A nanobody against a Devosia DUF6894 protein

The starting design is a 124-residue nanobody that sits on the strands and a neighbouring helical surface of its target, a DUF6894 domain-containing protein from Devosia. All structures and binding outcomes here come from computation, not measurement.

Target: MPTYYFNVRQVNGTTTNETYAAEFADDEAARQEAGVAIAEMGRDTASLVGAMEFEVVVTTMNGHEIARRWARFVADDYR

Starting design: QVQLVESGGGLVQAGGSLKVSCAASGRTVSDLIVAWFRQAPGKEREFVSGIGRLGFRQYADSVKGRFTISRDNTKNTVSLQMDSLKPEDTAVYYCAATLSRSIDFAKPGDYDYWGQGTQVTVSS

Folding the sequences together gives this model.
């Protein structure tokens, strides 16, 4: 099964990056995984006030970007 | 130094559920990439599920939809909820962790710390 690289970023006042290798049957399976991953990461943000942004970029072993997913979560409390 | 201790293994009937937990000490669990591996008798250790520091999760195809990995920063644990268990899920389940920022989830060699394992047995 081909290897794909997932560059995962979280911006919450600072930017952090981590890279994960994983094997998937094809490009579409890897694209779908990025969508699932960003949704799961969003669920982890608990009861936050403010803004948080996640991004997952998927590249092939040849360096080709085949997907980019990102989401921004914003919670405002009103007086 | 990071220490990992698994718990929650046991005997369960096919179709049942079980939750195994991995307690970390020496570091907060949010500083770690954590994975579950399992090893059945006569087989090589295989990847089950993992969770990155940012919440990026991975599952082996054989467990997708049945197993859920989660992290509890208050208890300093990573847990694996196992539903719809099958006899072929019978194995010793190991918790593994690393401080690295880049890994292949499925490669045991990418993990620096290992627990002693907990036995999960699924009877038919």
């Amino acid at each position: 099964m081909p290897t794909y690289y997932f560059n995962v970023r979280q911006v919450n006042g600072t930017t952090t990056n981590e890279t994960y290798a994983a094997e998937f049957a094809d490009d579409e399976a890897a694209r779908q995984e990025a969508g699932v991953a960003i949704a799961e990461m969003g669920r982890d943000t608990a009861s936050l006030v403010g803004a948080m942004e996640f991004e997952v970029v998927v590249t092939t072993m040849n360096g080709h970007e085949i997907a980019r997913r990102w989401a921004r979560f914003v919670a405002d409390d009103y007086r | 130094q990071v220490q990992l201790v698994e718990s929650g293994g046991g005997l369960v009937q096919a179709g049942g559920s079980l939750k195994v937990s991995c307690a970390a000490s020496g570091r907060t669990v949010s500083d770690l990439i954590v994975a579950w591996f399992r090893q059945a008798p006569g087989k090589e250790r295989e990847f089950v599920s993992g969770i990155g520091r940012l919440g990026f999760r991975q599952y082996a195809d054989s467990v997708k939809g049945r197993f859920t990995i989660s992290r509890d920063n208050t208890k300093n644990t990573v847990s694996l909820q196992m539903d719809s268990l099958k006899p072929e899920d019978t194995a010793v389940y190991y918790c593994a962790a690393t401080l690295s920022r880049s890994i292949d989830f499925a490669k045991p060699g990418d993990y620096d710390y290992w627990g002693q394992g907990t036995q999960v047995t699924v009877s038919s």

Numbering runs sequentially along each chain, without an antibody scheme, and mutations are always in the binder. In CDR3, Arg101 and Ile103 pair their backbones with target Thr19 and Ala21. In CDR2, Arg53 and Arg57 form salt bridges with target Glu18 and Asp44. Binder Ile33, Phe56, Ile103 and Phe105 gather around target Tyr20. Each round is compared with the reference, the best design so far.

What does p.Gly52Arg do to a CDR2 glycine that only grazes target Tyr20? Computed binding goes down sharply, and no reliable pose emerges. A long, charged side chain probably has no room here.

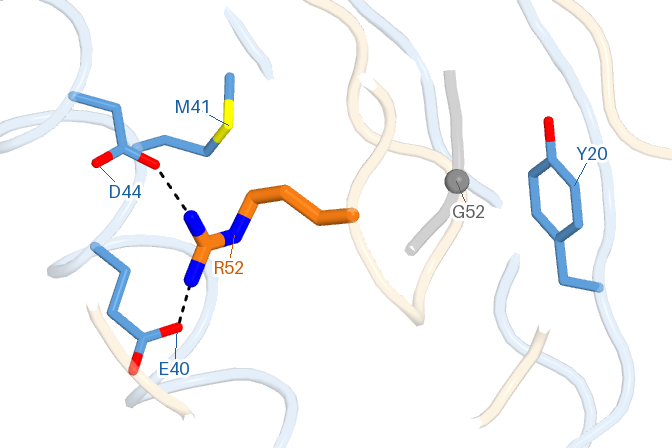
p.Gly52Arg with target Tyr20, Glu40, Met41 and Asp44; close-ups show the old side chain gray, the new orange and target residues blue. These views use one predicted model apiece and draw its polar contacts as dashes; the text counts only contacts that most of the models share.

How does p.Leu54Glu fare in CDR2, where leucine rests on target Val8, Arg9 and Gln10? It is predicted to be neutral and is not kept. Glutamate retains the Val8 and Gln10 contacts and hydrogen-bonds to target Tyr20, but lies against target Glu18, where repulsion may cancel any gain.

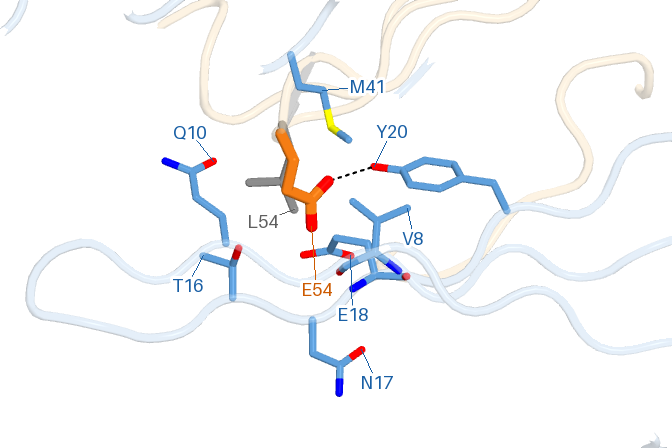
p.Leu54Glu with target Val8, Gln10, Glu18 and Tyr20.

What follows from p.Phe56Ser, which replaces a ring nestled among target Phe6, Val8, Tyr20 and Ala37? Computed binding goes down. Serine reaches only Tyr20, which gains a contact with binder Gln58 but loses binder Ile33 and Ile103. The small polar group likely leaves a hydrophobic patch uncovered.

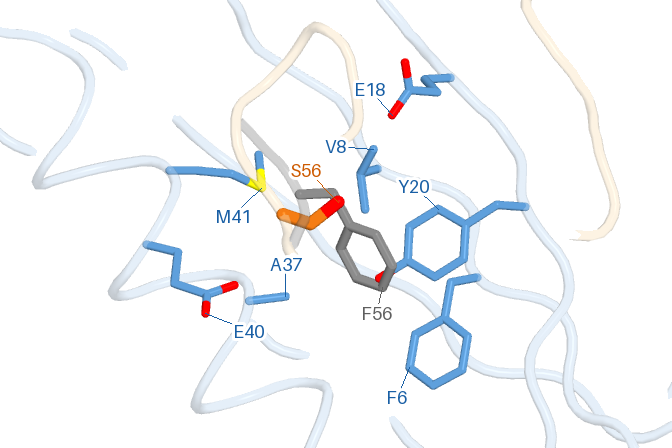
p.Phe56Ser with target Phe6, Val8, Tyr20 and Ala37.

And p.Phe56Tyr, which adds a hydroxyl to the ring in that same patch? It is predicted to be strongly deleterious, and the binder cannot be placed with confidence. The hydroxyl may be crowded, or buried without a hydrogen-bond partner.

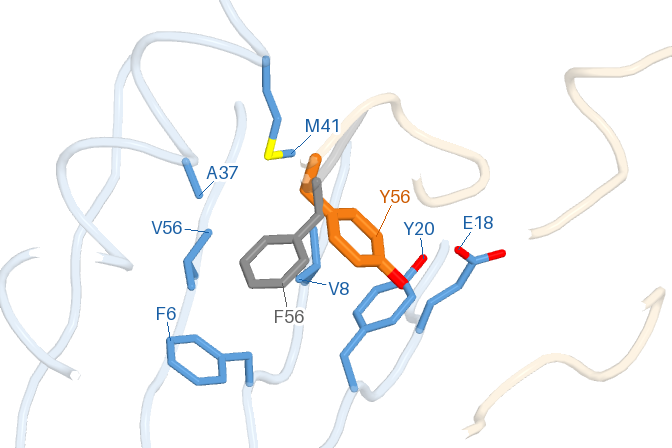
p.Phe56Tyr laid onto the reference pose, with target Phe6, Val8, Tyr20 and Ala37.

What happens with p.Asp104Glu in CDR3, where aspartate lies against target Ala21? Computed binding holds steady, and aspartate stays. Glutamate keeps that contact and comes near the like charge of target Glu23, so its extra reach seems to offer nothing useful.

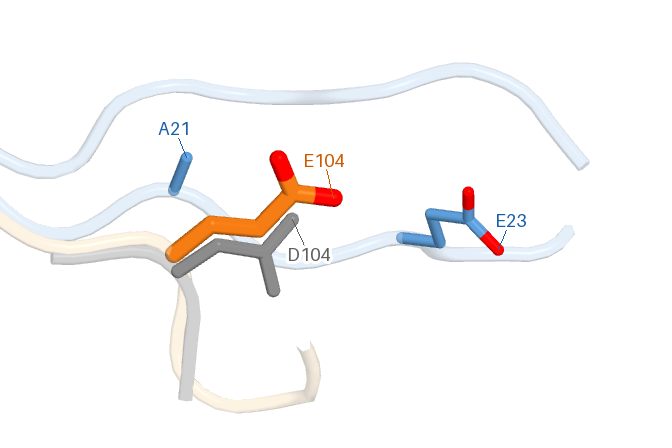
p.Asp104Glu with target Ala21 and Glu23.

What does p.Gln58His do at a CDR2 glutamine that hydrogen-bonds to target Glu33? It is predicted to be beneficial and becomes the reference. Histidine preserves the bond and also leans on target Ala22 and Phe24. Its ring probably helps by adding a flat packing surface while remaining polar.

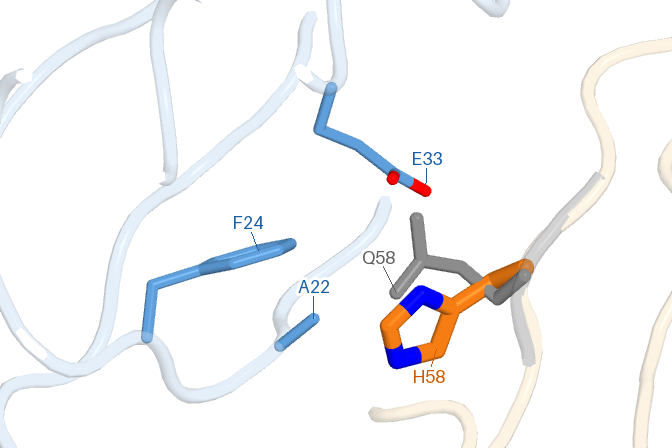
p.Gln58His with target Ala22, Phe24 and Glu33.

How does p.Ile103Val fare, given that isoleucine touches target Tyr20 and pairs its backbone with target Thr19 and Ala21? The prediction is neutral, so isoleucine stays. Valine keeps all these contacts, and binder Ser102 settles against Thr19. The extra carbon appears dispensable.

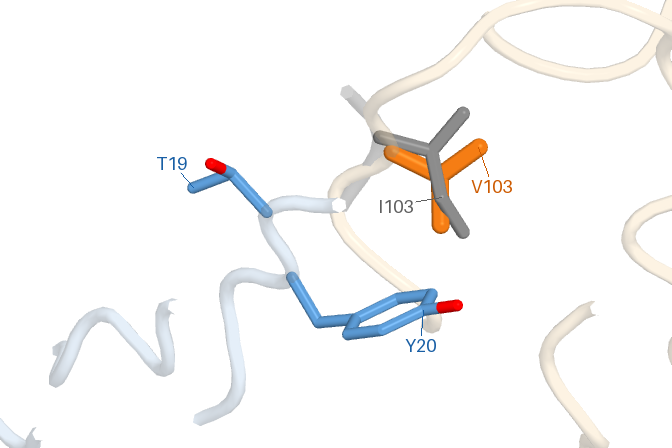
p.Ile103Val with target Thr19 and Tyr20.

What comes of p.Leu54Trp, with leucine now touching target Val8, Arg9, Gln10 and Thr16? Computed binding drops steeply, leaving no trustworthy pose. Since flexible glutamate is tolerated here, the rigid bulk of tryptophan is the likely problem.

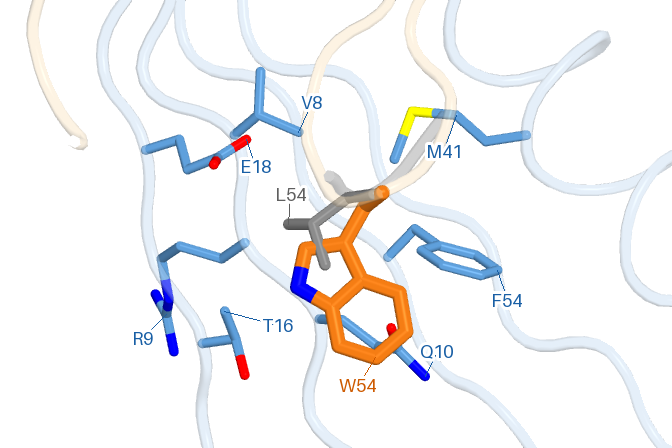
p.Leu54Trp laid onto the reference pose, with target Val8, Arg9, Gln10 and Thr16.

What about p.Gly52Ser, where glycine just brushes target Glu18 and Tyr20? It is predicted to be deleterious. Serine touches and hydrogen-bonds to Tyr20, but binder Ile103 loses its contact with that ring. Even a small side chain may disturb the packing around the tyrosine.

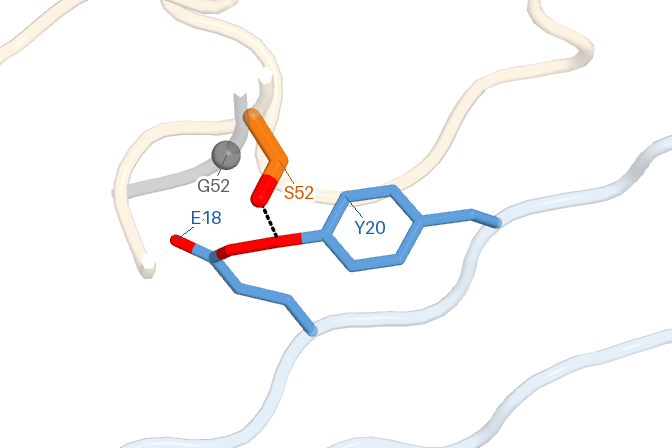
p.Gly52Ser with target Glu18 and Tyr20.

How does a ring fare at the same spot beside target Glu18 and Tyr20, in p.Gly52Phe? Computed binding goes far down. Phenylalanine meets Tyr20 while binder Ile33 and Ile103 both lose it, suggesting that the new ring displaces the tyrosine's existing partners.

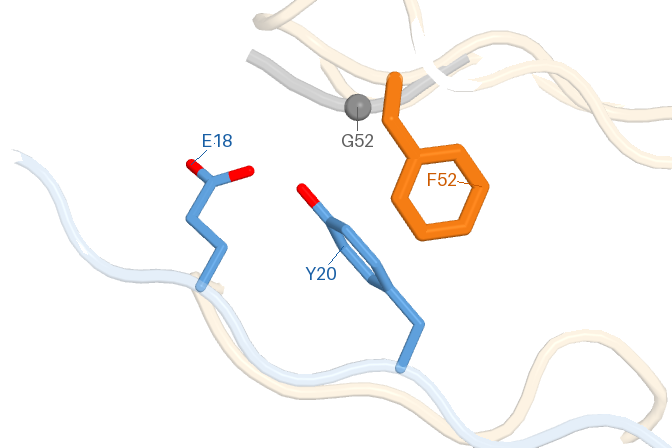
p.Gly52Phe with target Glu18 and Tyr20.

And p.Gly52Ala, which adds a single methyl to that lightly touching glycine? The predicted effect is deleterious. Alanine contacts target Tyr20, and binder Ile103 again loses it. Other contacts shift: binder Arg101 gains a salt bridge to target Glu18, while binder Arg53 loses a backbone hydrogen bond to it. One methyl seems enough to change how the binder sits.

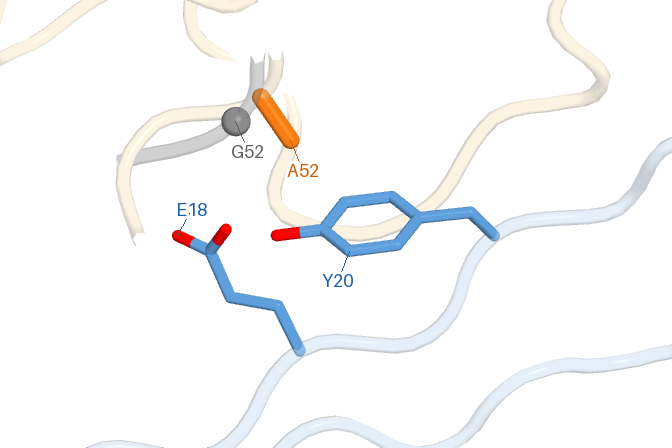
p.Gly52Ala with target Glu18 and Tyr20.

What does p.Leu54Ala do to a residue spanning target Val8, Arg9, Gln10 and Thr16? Computed binding goes up, and the mutation joins His58 in the reference. Alanine touches only Gln10, so the contacts do not explain the gain. A smaller residue may simply let the loop settle more easily.

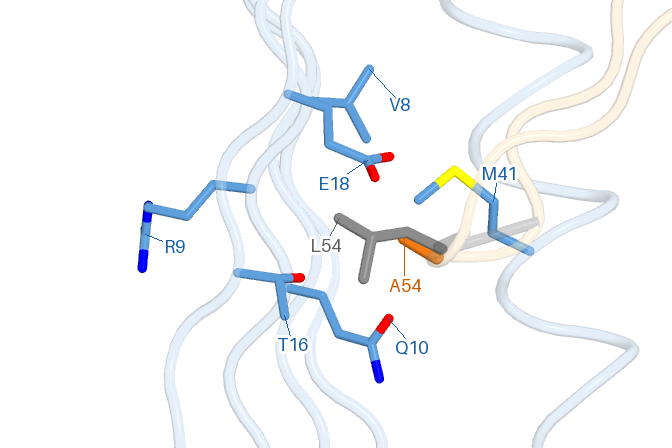
p.Leu54Ala with target Val8, Arg9, Gln10 and Thr16.

What happens with p.Ser102Gln, at a CDR3 serine that hardly reaches target Thr19? It is predicted to be neutral and is set aside. Glutamine does lie against Thr19, but that contact apparently adds little.

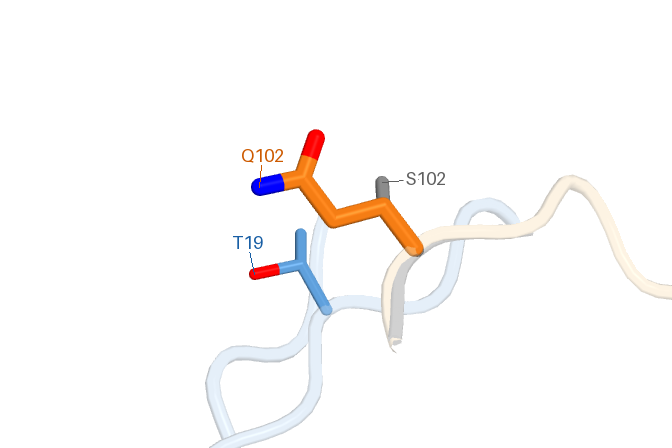
p.Ser102Gln with target Thr19.

How does p.His58Ile fare, where histidine rests on target Ala22 and Phe24 and hydrogen-bonds to target Glu33? Computed binding goes down. Isoleucine touches all three but cannot make the bond. Placing a nonpolar group against the carboxylate is the probable cost.

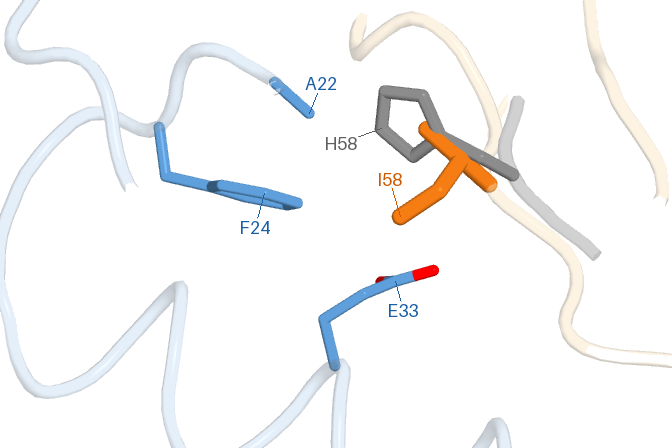
p.His58Ile with target Ala22, Phe24 and Glu33.

What does p.Ile103Val do in the present reference, where isoleucine still engages target Thr19, Tyr20 and Ala21? Again it is predicted to be neutral and is not kept. The contacts survive, and binder Ser102 once more meets Thr19. Either branched side chain seems to support the backbone pairing.

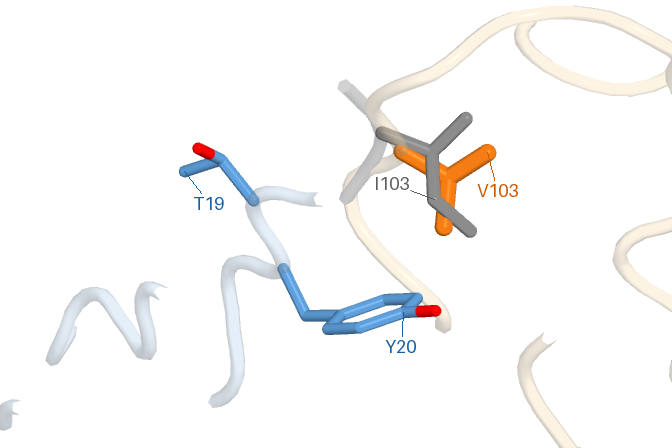
p.Ile103Val with target Thr19 and Tyr20.

What comes of p.Gly52Val, at the glycine skimming target Glu18 and Tyr20? It is predicted to be strongly deleterious. Valine contacts Tyr20 with no losses elsewhere, so contacts alone do not account for the drop. Crowding would fit the whole series, since alanine and serine cost less than valine, phenylalanine and arginine.

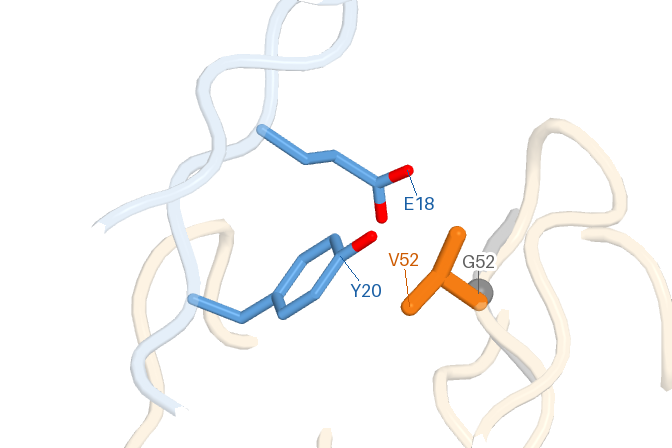
p.Gly52Val with target Glu18 and Tyr20.

What about p.Phe56Leu, with the ring now touching target Phe6, Val8, Tyr20, Ala37, Met41 and Val56? Computed binding falls. Leucine retains only Phe6, Val8 and Ala37, although binder Arg53 gains a backbone hydrogen bond to target Tyr20 and binder Ala54 reaches target Phe54. The patch seems to need the ring's size and shape as well as its hydrophobicity.

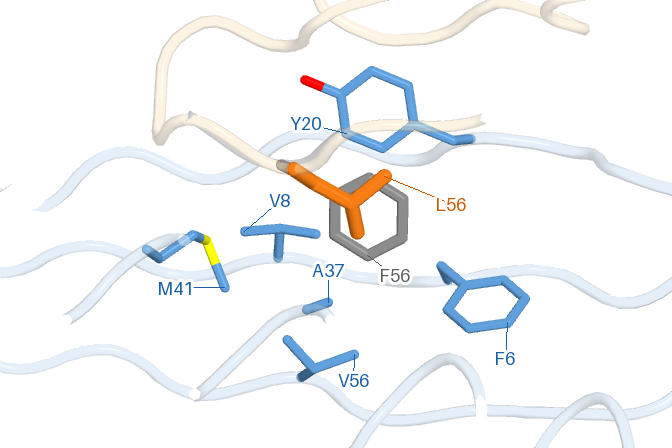
p.Phe56Leu with target Phe6, Val8, Tyr20, Ala37, Met41 and Val56.

How does p.Phe105Trp fare in CDR3, where phenylalanine lies on target Tyr20 and shares a backbone hydrogen bond with target Ala21? It is predicted to be beneficial and enters the reference. Tryptophan has the same partners, so the cause is uncertain, but its broader ring may cover the tyrosine more fully.

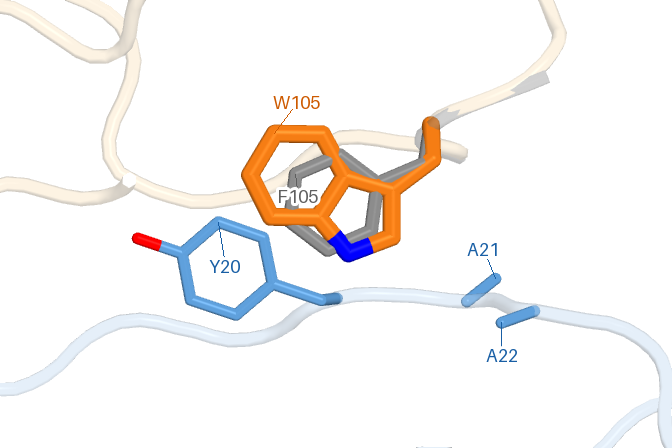
p.Phe105Trp with target Tyr20, Ala21 and Ala22.

The best design overall carries p.Leu54Ala/p.Gln58His/p.Phe105Trp. Its predicted binding is far better than that of the starting design, and its interface is modelled with confidence.

Final design: QVQLVESGGGLVQAGGSLKVSCAASGRTVSDLIVAWFRQAPGKEREFVSGIGRAGFRHYADSVKGRFTISRDNTKNTVSLQMDSLKPEDTAVYYCAATLSRSIDWAKPGDYDYWGQGTQVTVSS

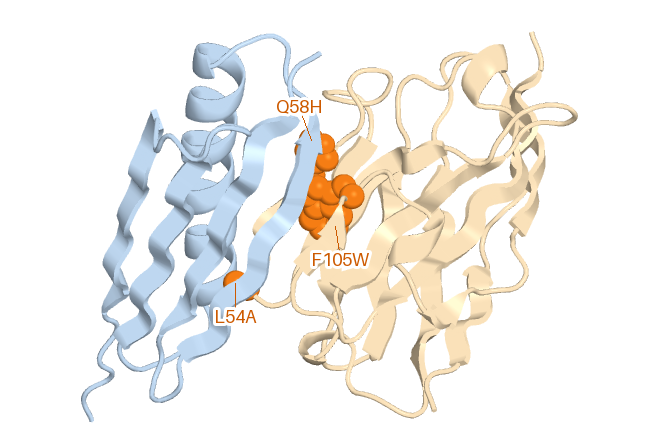
The final complex, with the target pale blue, the binder pale orange and side chains that differ from the start as orange spheres.

What, then, does this target want from a binder? The predictions favor close hydrophobic packing around target Tyr20, supplied by binder Ile33, Phe56, Ile103 and Trp105, with valine doing about as well at 103. CDR3 pairs its backbone with target Thr19 and Ala21, and lengthening binder residues 102 or 104 brings no predicted gain. Binder Arg53 and Arg57 retain their salt bridges to target Glu18 and Asp44, though no round tests their worth.

In CDR2, the predictions favor glycine at 52, a small alanine at 54, phenylalanine at 56 and histidine at 58. That histidine covers target Ala22 and Phe24, but its hydrogen bond to target Glu33 is absent from the final model, so the bond's contribution is uncertain. They disfavor every side chain tried at binder position 52, great bulk at 54, a smaller or hydroxyl-bearing residue at 56, and nonpolar isoleucine at 58.